Mutating a minibinder against a Pedobacter DUF4397 protein

The target is a DUF4397 domain-containing protein from Pedobacter, possibly just one domain of it.

Target sequence: MKKYLLFLLISCAGLSSCKKEVLIPGSSNRTILADIAANSWVLSNDGLYYSTVINVPENNANFNQAGHILVSMSFENPDIYEGLPQVYAGDSYTFTSKPGSVTIYINDAYNKVRPVPPNGITTAKITLIDAELID

Starting minibinder: NELSEEEREVLEILAYKVDIQINQIKKSSDKENFKKALVDYLEFNFEMAKEEGHEKLFDIILEYIKERLIDPEYKELVEEIEKLVEKIKSQ

All structures and binding effects here are computed predictions, not measurements.

The first variant carries D40N in the binder's second helix, where Asp40 only grazes the target's Arg114. With this mutation, predicted affinity holds about steady. Asn40 grazes the same arginine, and binder Ile13 picks up a contact with target Val113. The charge at position 40 seems to matter little. The starting design remains the template, the best design so far and the base for the next variant.

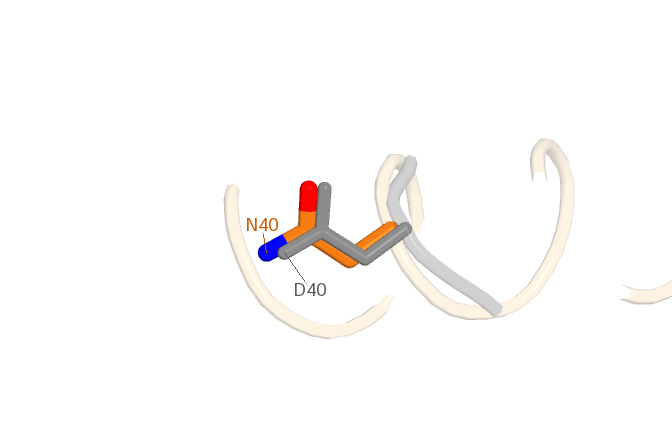
D40N, with the old side chain in gray and the new in orange; target residues, blue in close-ups, are too distant to appear here. Throughout, dashed lines are the polar contacts of just the one model drawn; the text follows the consensus of the predictions, so the two can differ.

N45F replaces Asn45 on the same helix, which rests against target Val113 and hydrogen bonds to the backbone of Arg114. The way I see it, this is a large loss for predicted binding. The variant cannot be placed reliably on the target. Phenylalanine has no side-chain group to make that hydrogen bond, and its ring may also be too bulky.

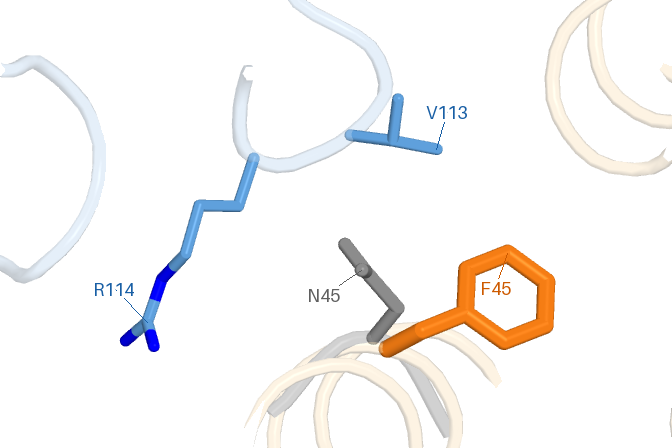
N45F laid onto the template's pose, beside target Val113 and Arg114.

K17R changes the first helix, where Lys17 forms salt bridges with target Asp91 and Asp108 and lies against Gly90, Val113 and Val116. This variant is predicted to associate far less readily than the template, and no dependable complex emerges. Since arginine keeps the positive charge, the site probably selects for shape too, favoring lysine's compact tip over a broad guanidinium group.

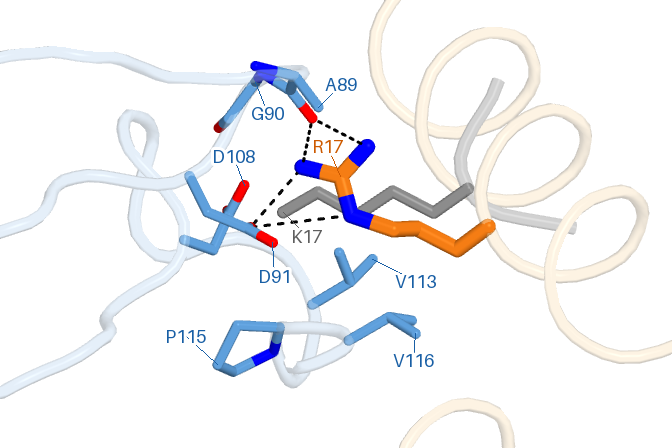
K17R among target residues including Asp91, Asp108, Val113 and Val116.

K17H puts histidine in place of that same salt-bridging lysine. Here's what it does to the binder: it sharply lowers predicted affinity. The binding mode is uncertain, but histidine is shorter and mostly neutral, so it likely cannot satisfy the target's aspartates.

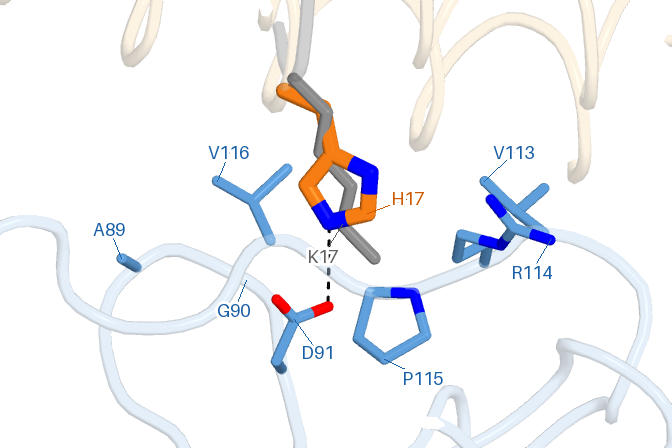
K17H with target Gly90, Asp91, Val113 and Val116 nearby.

A37L enlarges Ala37, a second-helix residue with no lasting target contact. Through this change, the binder's computed affinity rises. Leu37 makes no consistent contact either, so the interface does not explain the gain, though better packing within the binder is possible. A37L joins the template.

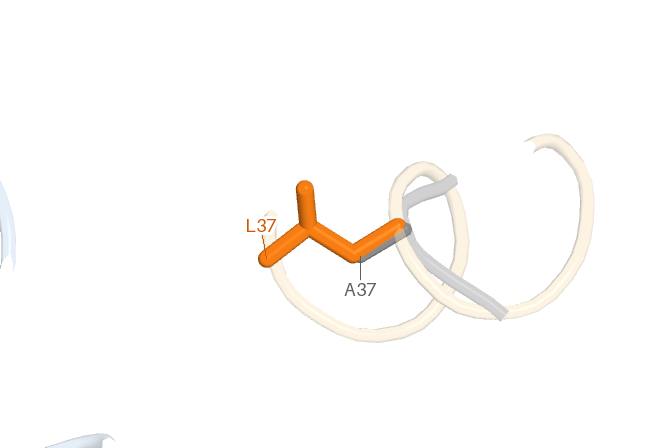
A37L, with no target residue near enough to draw.

M48L alters the binder's Met48, which sits on the second helix against the target's own Leu48. I read this one as a gain for predicted binding. The new leucine only brushes target Leu48, Lys112 and Val113. It may help by keeping the spot hydrophobic with a less flexible side chain, and it is carried forward.

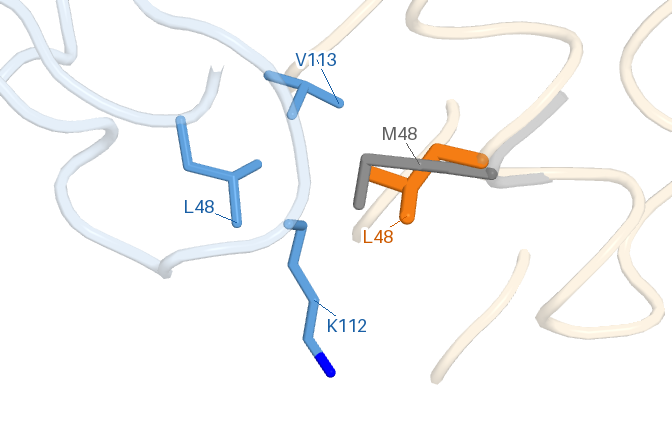
M48L next to the target's Leu48, Lys112 and Val113.

Q24F and K83E come together. Gln24, on the first helix, touches target Asn119, while Lys83, on the fourth, has no regular partner on the target. The variant is expected to associate more readily than the template. Phe24 keeps the Asn119 contact and adds target Val116, whereas Glu83 stays out of the interface. An aromatic ring covering a valine is a plausible cause, but the two mutations are not tested apart. Both are kept.

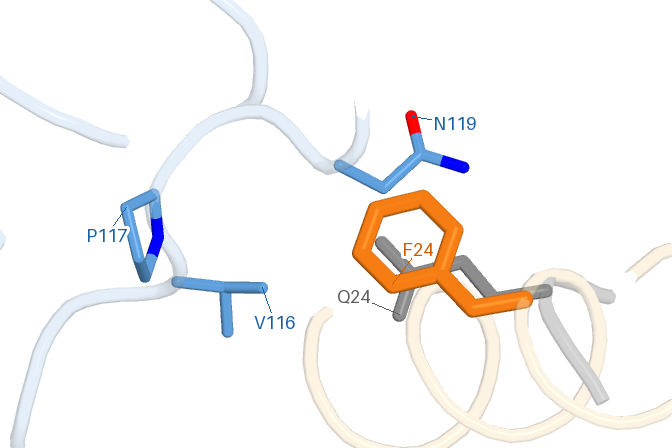
Q24F alongside target Val116, Pro117 and Asn119.

I20V trims the first helix's Ile20, which lightly touches target Ala89 and Val116, while N45Y replaces the asparagine bonded to the backbone of target Arg114. Here's what the pair does: it greatly lowers modelled affinity. No trustworthy bound arrangement is found. The result echoes N45F and suggests that aromatic rings suit position 45 poorly, although I20V may contribute.

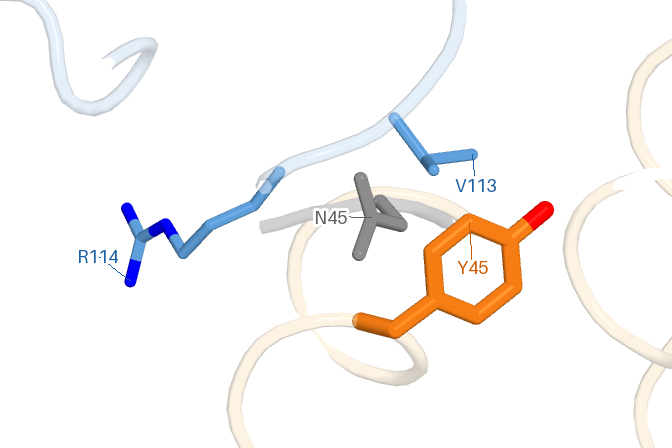
N45Y near target Val113 and Arg114.

The next variant combines V10Y and Y41K. Val10, on the first helix, leans on target Lys112. Tyr41, on the second, lies against target Arg114 and Val116 and hydrogen bonds to the Arg114 backbone. So modified, the binder's predicted affinity falls steeply, and its placement becomes unclear. Tyr10 could crowd Lys112, or Lys41 could bring unwelcome positive charge near Arg114.

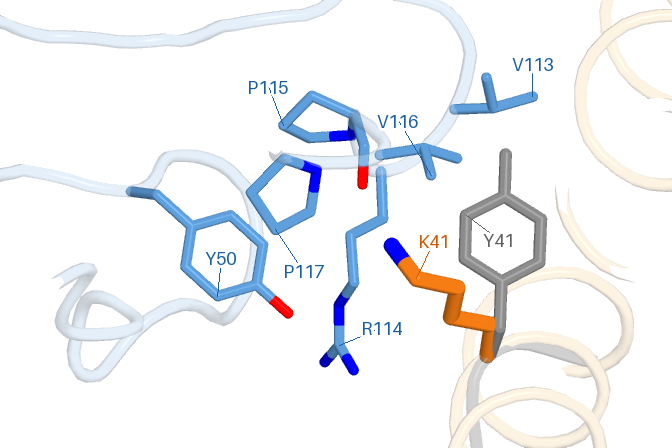
Y41K overlaid on the template's pose, with target Tyr50 and Val113 through Pro117.

I20A shrinks the isoleucine that skims target Ala89 and Val116, and Y41F removes the hydroxyl from the tyrosine bonded to the target's Arg114 backbone. As I see it, this is a heavy loss for predicted binding. There is no reliable complex to inspect. Alanine may leave a hollow at position 20, and Phe41 keeps a bulky ring without its polar tip, but the blame cannot be divided.

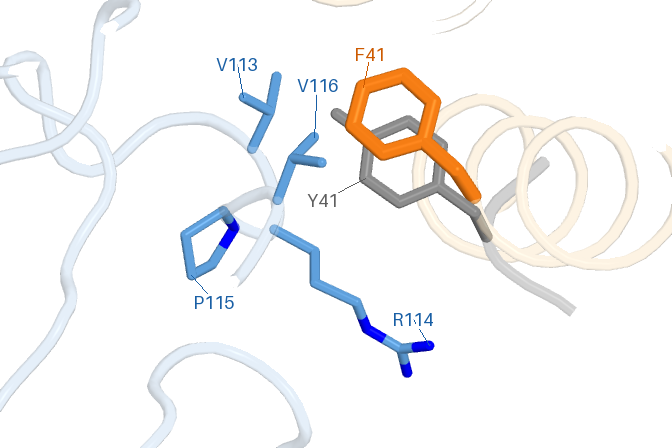
Y41F beside the target stretch from Val113 to Val116.

I13V and K17T both shorten first-helix residues. Ile13 contacts target Tyr110 and Lys112, while Lys17, in this template, adds a hydrogen bond to the backbone of target Gly90 to its salt bridges. The variant is modelled to associate much less readily than the template, with no clear binding mode. Short, neutral threonine cannot replace those salt bridges, which could explain the drop whatever Val13 does.

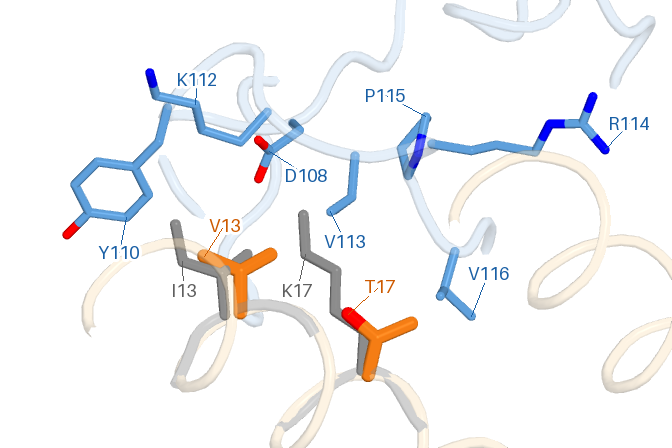
K17T and I13V laid onto the template's pose, near target Asp108, Tyr110, Lys112 and Val113.

Y16N and Y41S swap two tyrosines for small polar residues. Tyr16, on the first helix, rests on target Ala89, and Tyr41 contacts target Arg114 and Val116. Here's what these mutations do: they raise predicted affinity. Asn16 just grazes Ala89 and Gly90, and Ser41 just grazes Arg114, without the old hydrogen bond. Binder Lys17 shifts its packing from Gly90 to Asp108.

Thinner contacts do not readily explain a gain, though shedding bulk might let the helices settle better. Either mutation could be responsible, and both enter the template. Tyr41's hydrogen bond is evidently dispensable here, so its loss alone is a weak explanation for the earlier results with Y41K and Y41F.

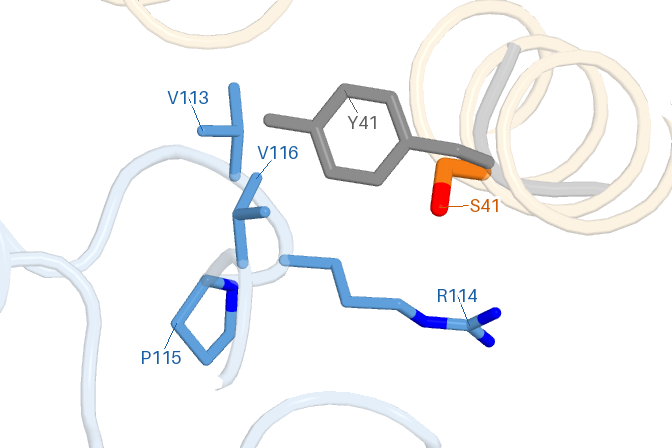
Y41S with target Val113, Arg114, Pro115 and Val116.

L14I reshapes Leu14, which meets target Val113 from the first helix, and K17R again replaces the lysine paired with target Asp91 and Asp108. With these changes, computed affinity falls a long way, and the bound position is unresolved. K17R did similar damage alone, making it the likelier cause and leaving the effect of L14I unknown.

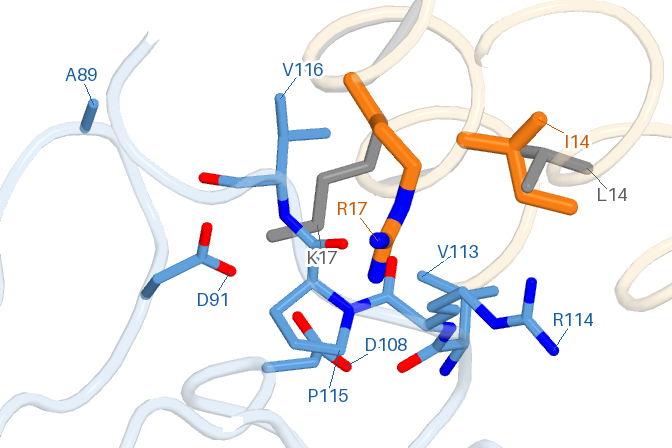
K17R and L14I superimposed on the template's pose, by target Asp91, Asp108 and Val113.

F24Y adds a hydroxyl to the ring lying on target Val116 and Asn119, while L48T replaces the binder leucine that brushes target Leu48, Lys112 and Val113. To my eye, this is a major loss for predicted binding. No convincing complex forms in the prediction. Both mutations add polarity at hydrophobic contacts, and threonine is also a poorer helix former than leucine, so either could be at fault.

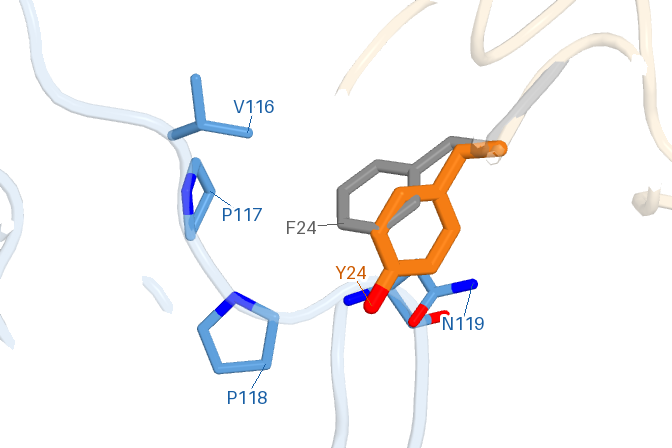
F24Y laid onto the template's pose, with target Val116 through Asn119.

E6D shortens the first helix's Glu6, which forms a salt bridge with target Lys112. Alongside it, F44H changes the second helix's Phe44, which nestles against target Asp46, Gly47, Leu48 and Arg114. This variant is predicted to associate far less readily than the template. Its contacts cannot be assigned with confidence. Histidine may be too polar for the surface that phenylalanine covers, and aspartate may fall short of Lys112.

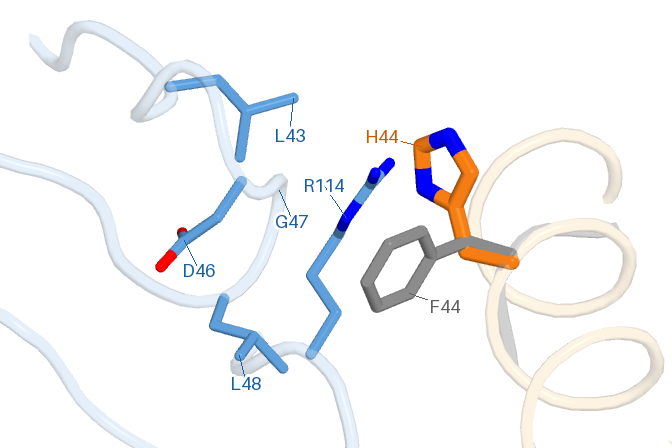
F44H overlaid on the template's pose, facing target Leu43, Asp46, Gly47, Leu48 and Arg114.

Q21I and F24N sit about a turn apart on the first helix. Gln21 touches target Val116, and Phe24 covers both Val116 and Asn119. Here's what the combination does: it cuts expected affinity severely. Ile21 still meets Val116, while Asn24 hydrogen bonds to Asn119 but loses the valine. The new bond may be a poor trade for aromatic packing, although Q21I could carry its own cost.

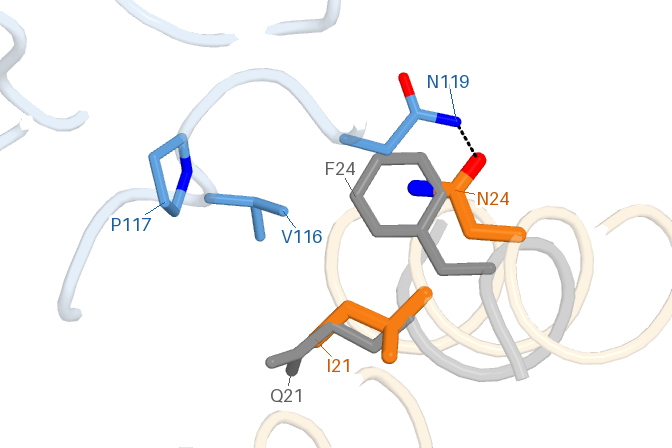
F24N and Q21I beside target Val116, Pro117 and Asn119.

K17Q exchanges the lysine that engages target Gly90, Asp91 and Asp108 for a neutral amide. Through this single mutation, the binder's predicted affinity plunges. No well-defined complex remains. Glutamine can donate hydrogen bonds but cannot form salt bridges, which suggests that polarity alone is not enough here.

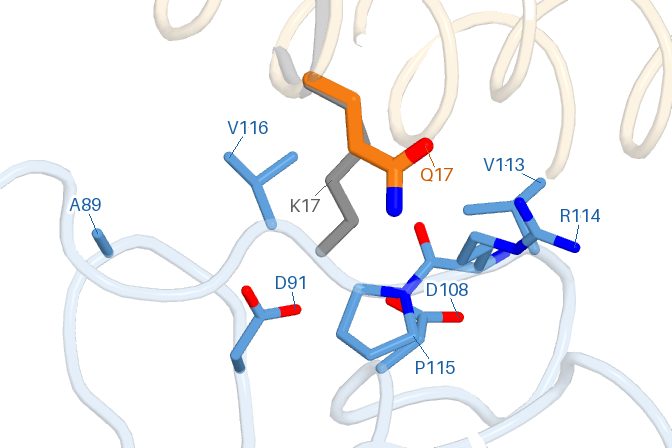
K17Q set on the template's pose, with target Asp91, Asp108, Val113 and Val116.

L14P puts proline where Leu14 contacts target Val113, and K17D reverses the charge facing the target's aspartates. I take this as a large loss for modelled binding. The binder has no credible placement, and both mutations are suspects. Proline tends to break helices, and Asp17 would probably repel Asp91 and Asp108.

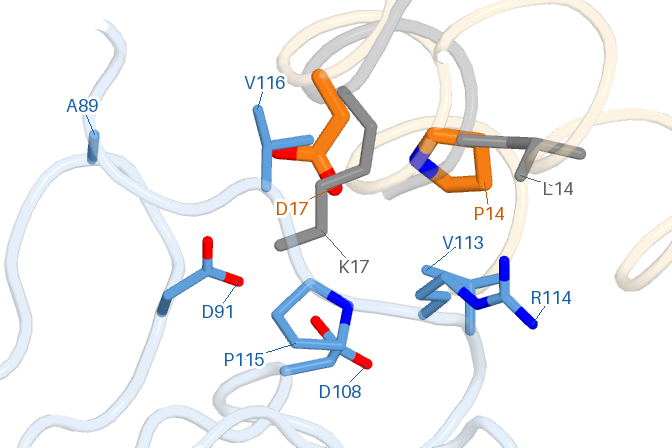
K17D and L14P laid onto the template's pose, near target Asp91, Asp108 and Val113.

I20L and F34L are both hydrophobic swaps. Ile20 by now sits against target Ala89 and Val116, and Phe34, on the second helix, contacts target Asn119. The variant is expected to associate much less readily than the template. Leu20 loses Val116 and only skims Ala89, while Leu34 still reaches Asn119. That points to side-chain shape at position 20, though losing the Phe34 ring may also matter.

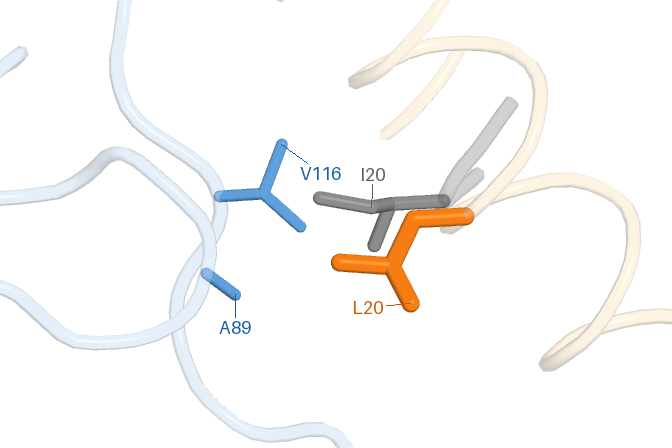
I20L with target Ala89 and Val116.

The best design overall is the template established by Y16N and Y41S, which also carries Q24F, A37L, M48L and K83E. It is predicted to bind far better than the starting design, and its interface is modelled with confidence.

Final sequence: NELSEEEREVLEILANKVDIQINFIKKSSDKENFKKLLVDSLEFNFELAKEEGHEKLFDIILEYIKERLIDPEYKELVEEIEELVEKIKSQ

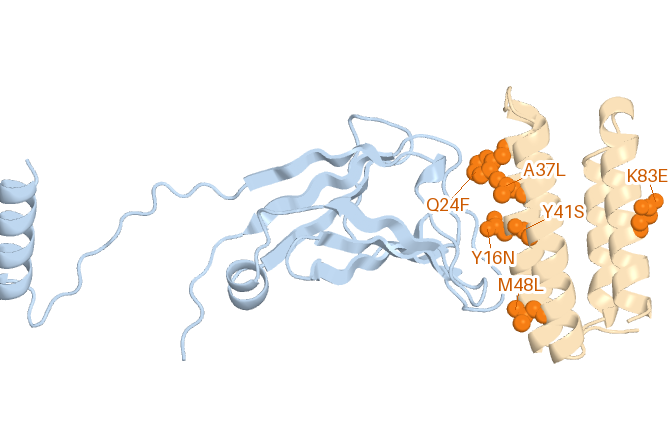
The whole final complex, with the target in pale blue, the binder in pale orange and side chains that differ from the start as orange spheres.

So what does this target want? Above all, the predictions favor lysine at binder position 17, bridging target Asp91 and Asp108 and hydrogen bonding to the Gly90 backbone. They also favor a small amide at position 45, where Asn45 bonds to the backbone of target Arg114.

Around these polar anchors, the favored interface is largely hydrophobic. Binder Ile20 and Phe24 cover target Val116 with help from Gln21, Phe24 and Phe34 meet target Asn119, and Phe44 lies against the target loop from Asp46 to Leu48. Binder Leu14 rests on target Val113, while Val10, Ile13 and the acidic Glu6 gather around target Lys112. These positions change only in paired mutations, so their individual needs are less certain. Leucine is favored at binder positions 37 and 48, as is the combination of small polar residues at 16 and 41.

The predictions argue against replacing Lys17, even with arginine, and against aromatic rings at position 45. More tentatively, they discourage reshaping Ile20 or adding polarity at positions 24, 44 and 48.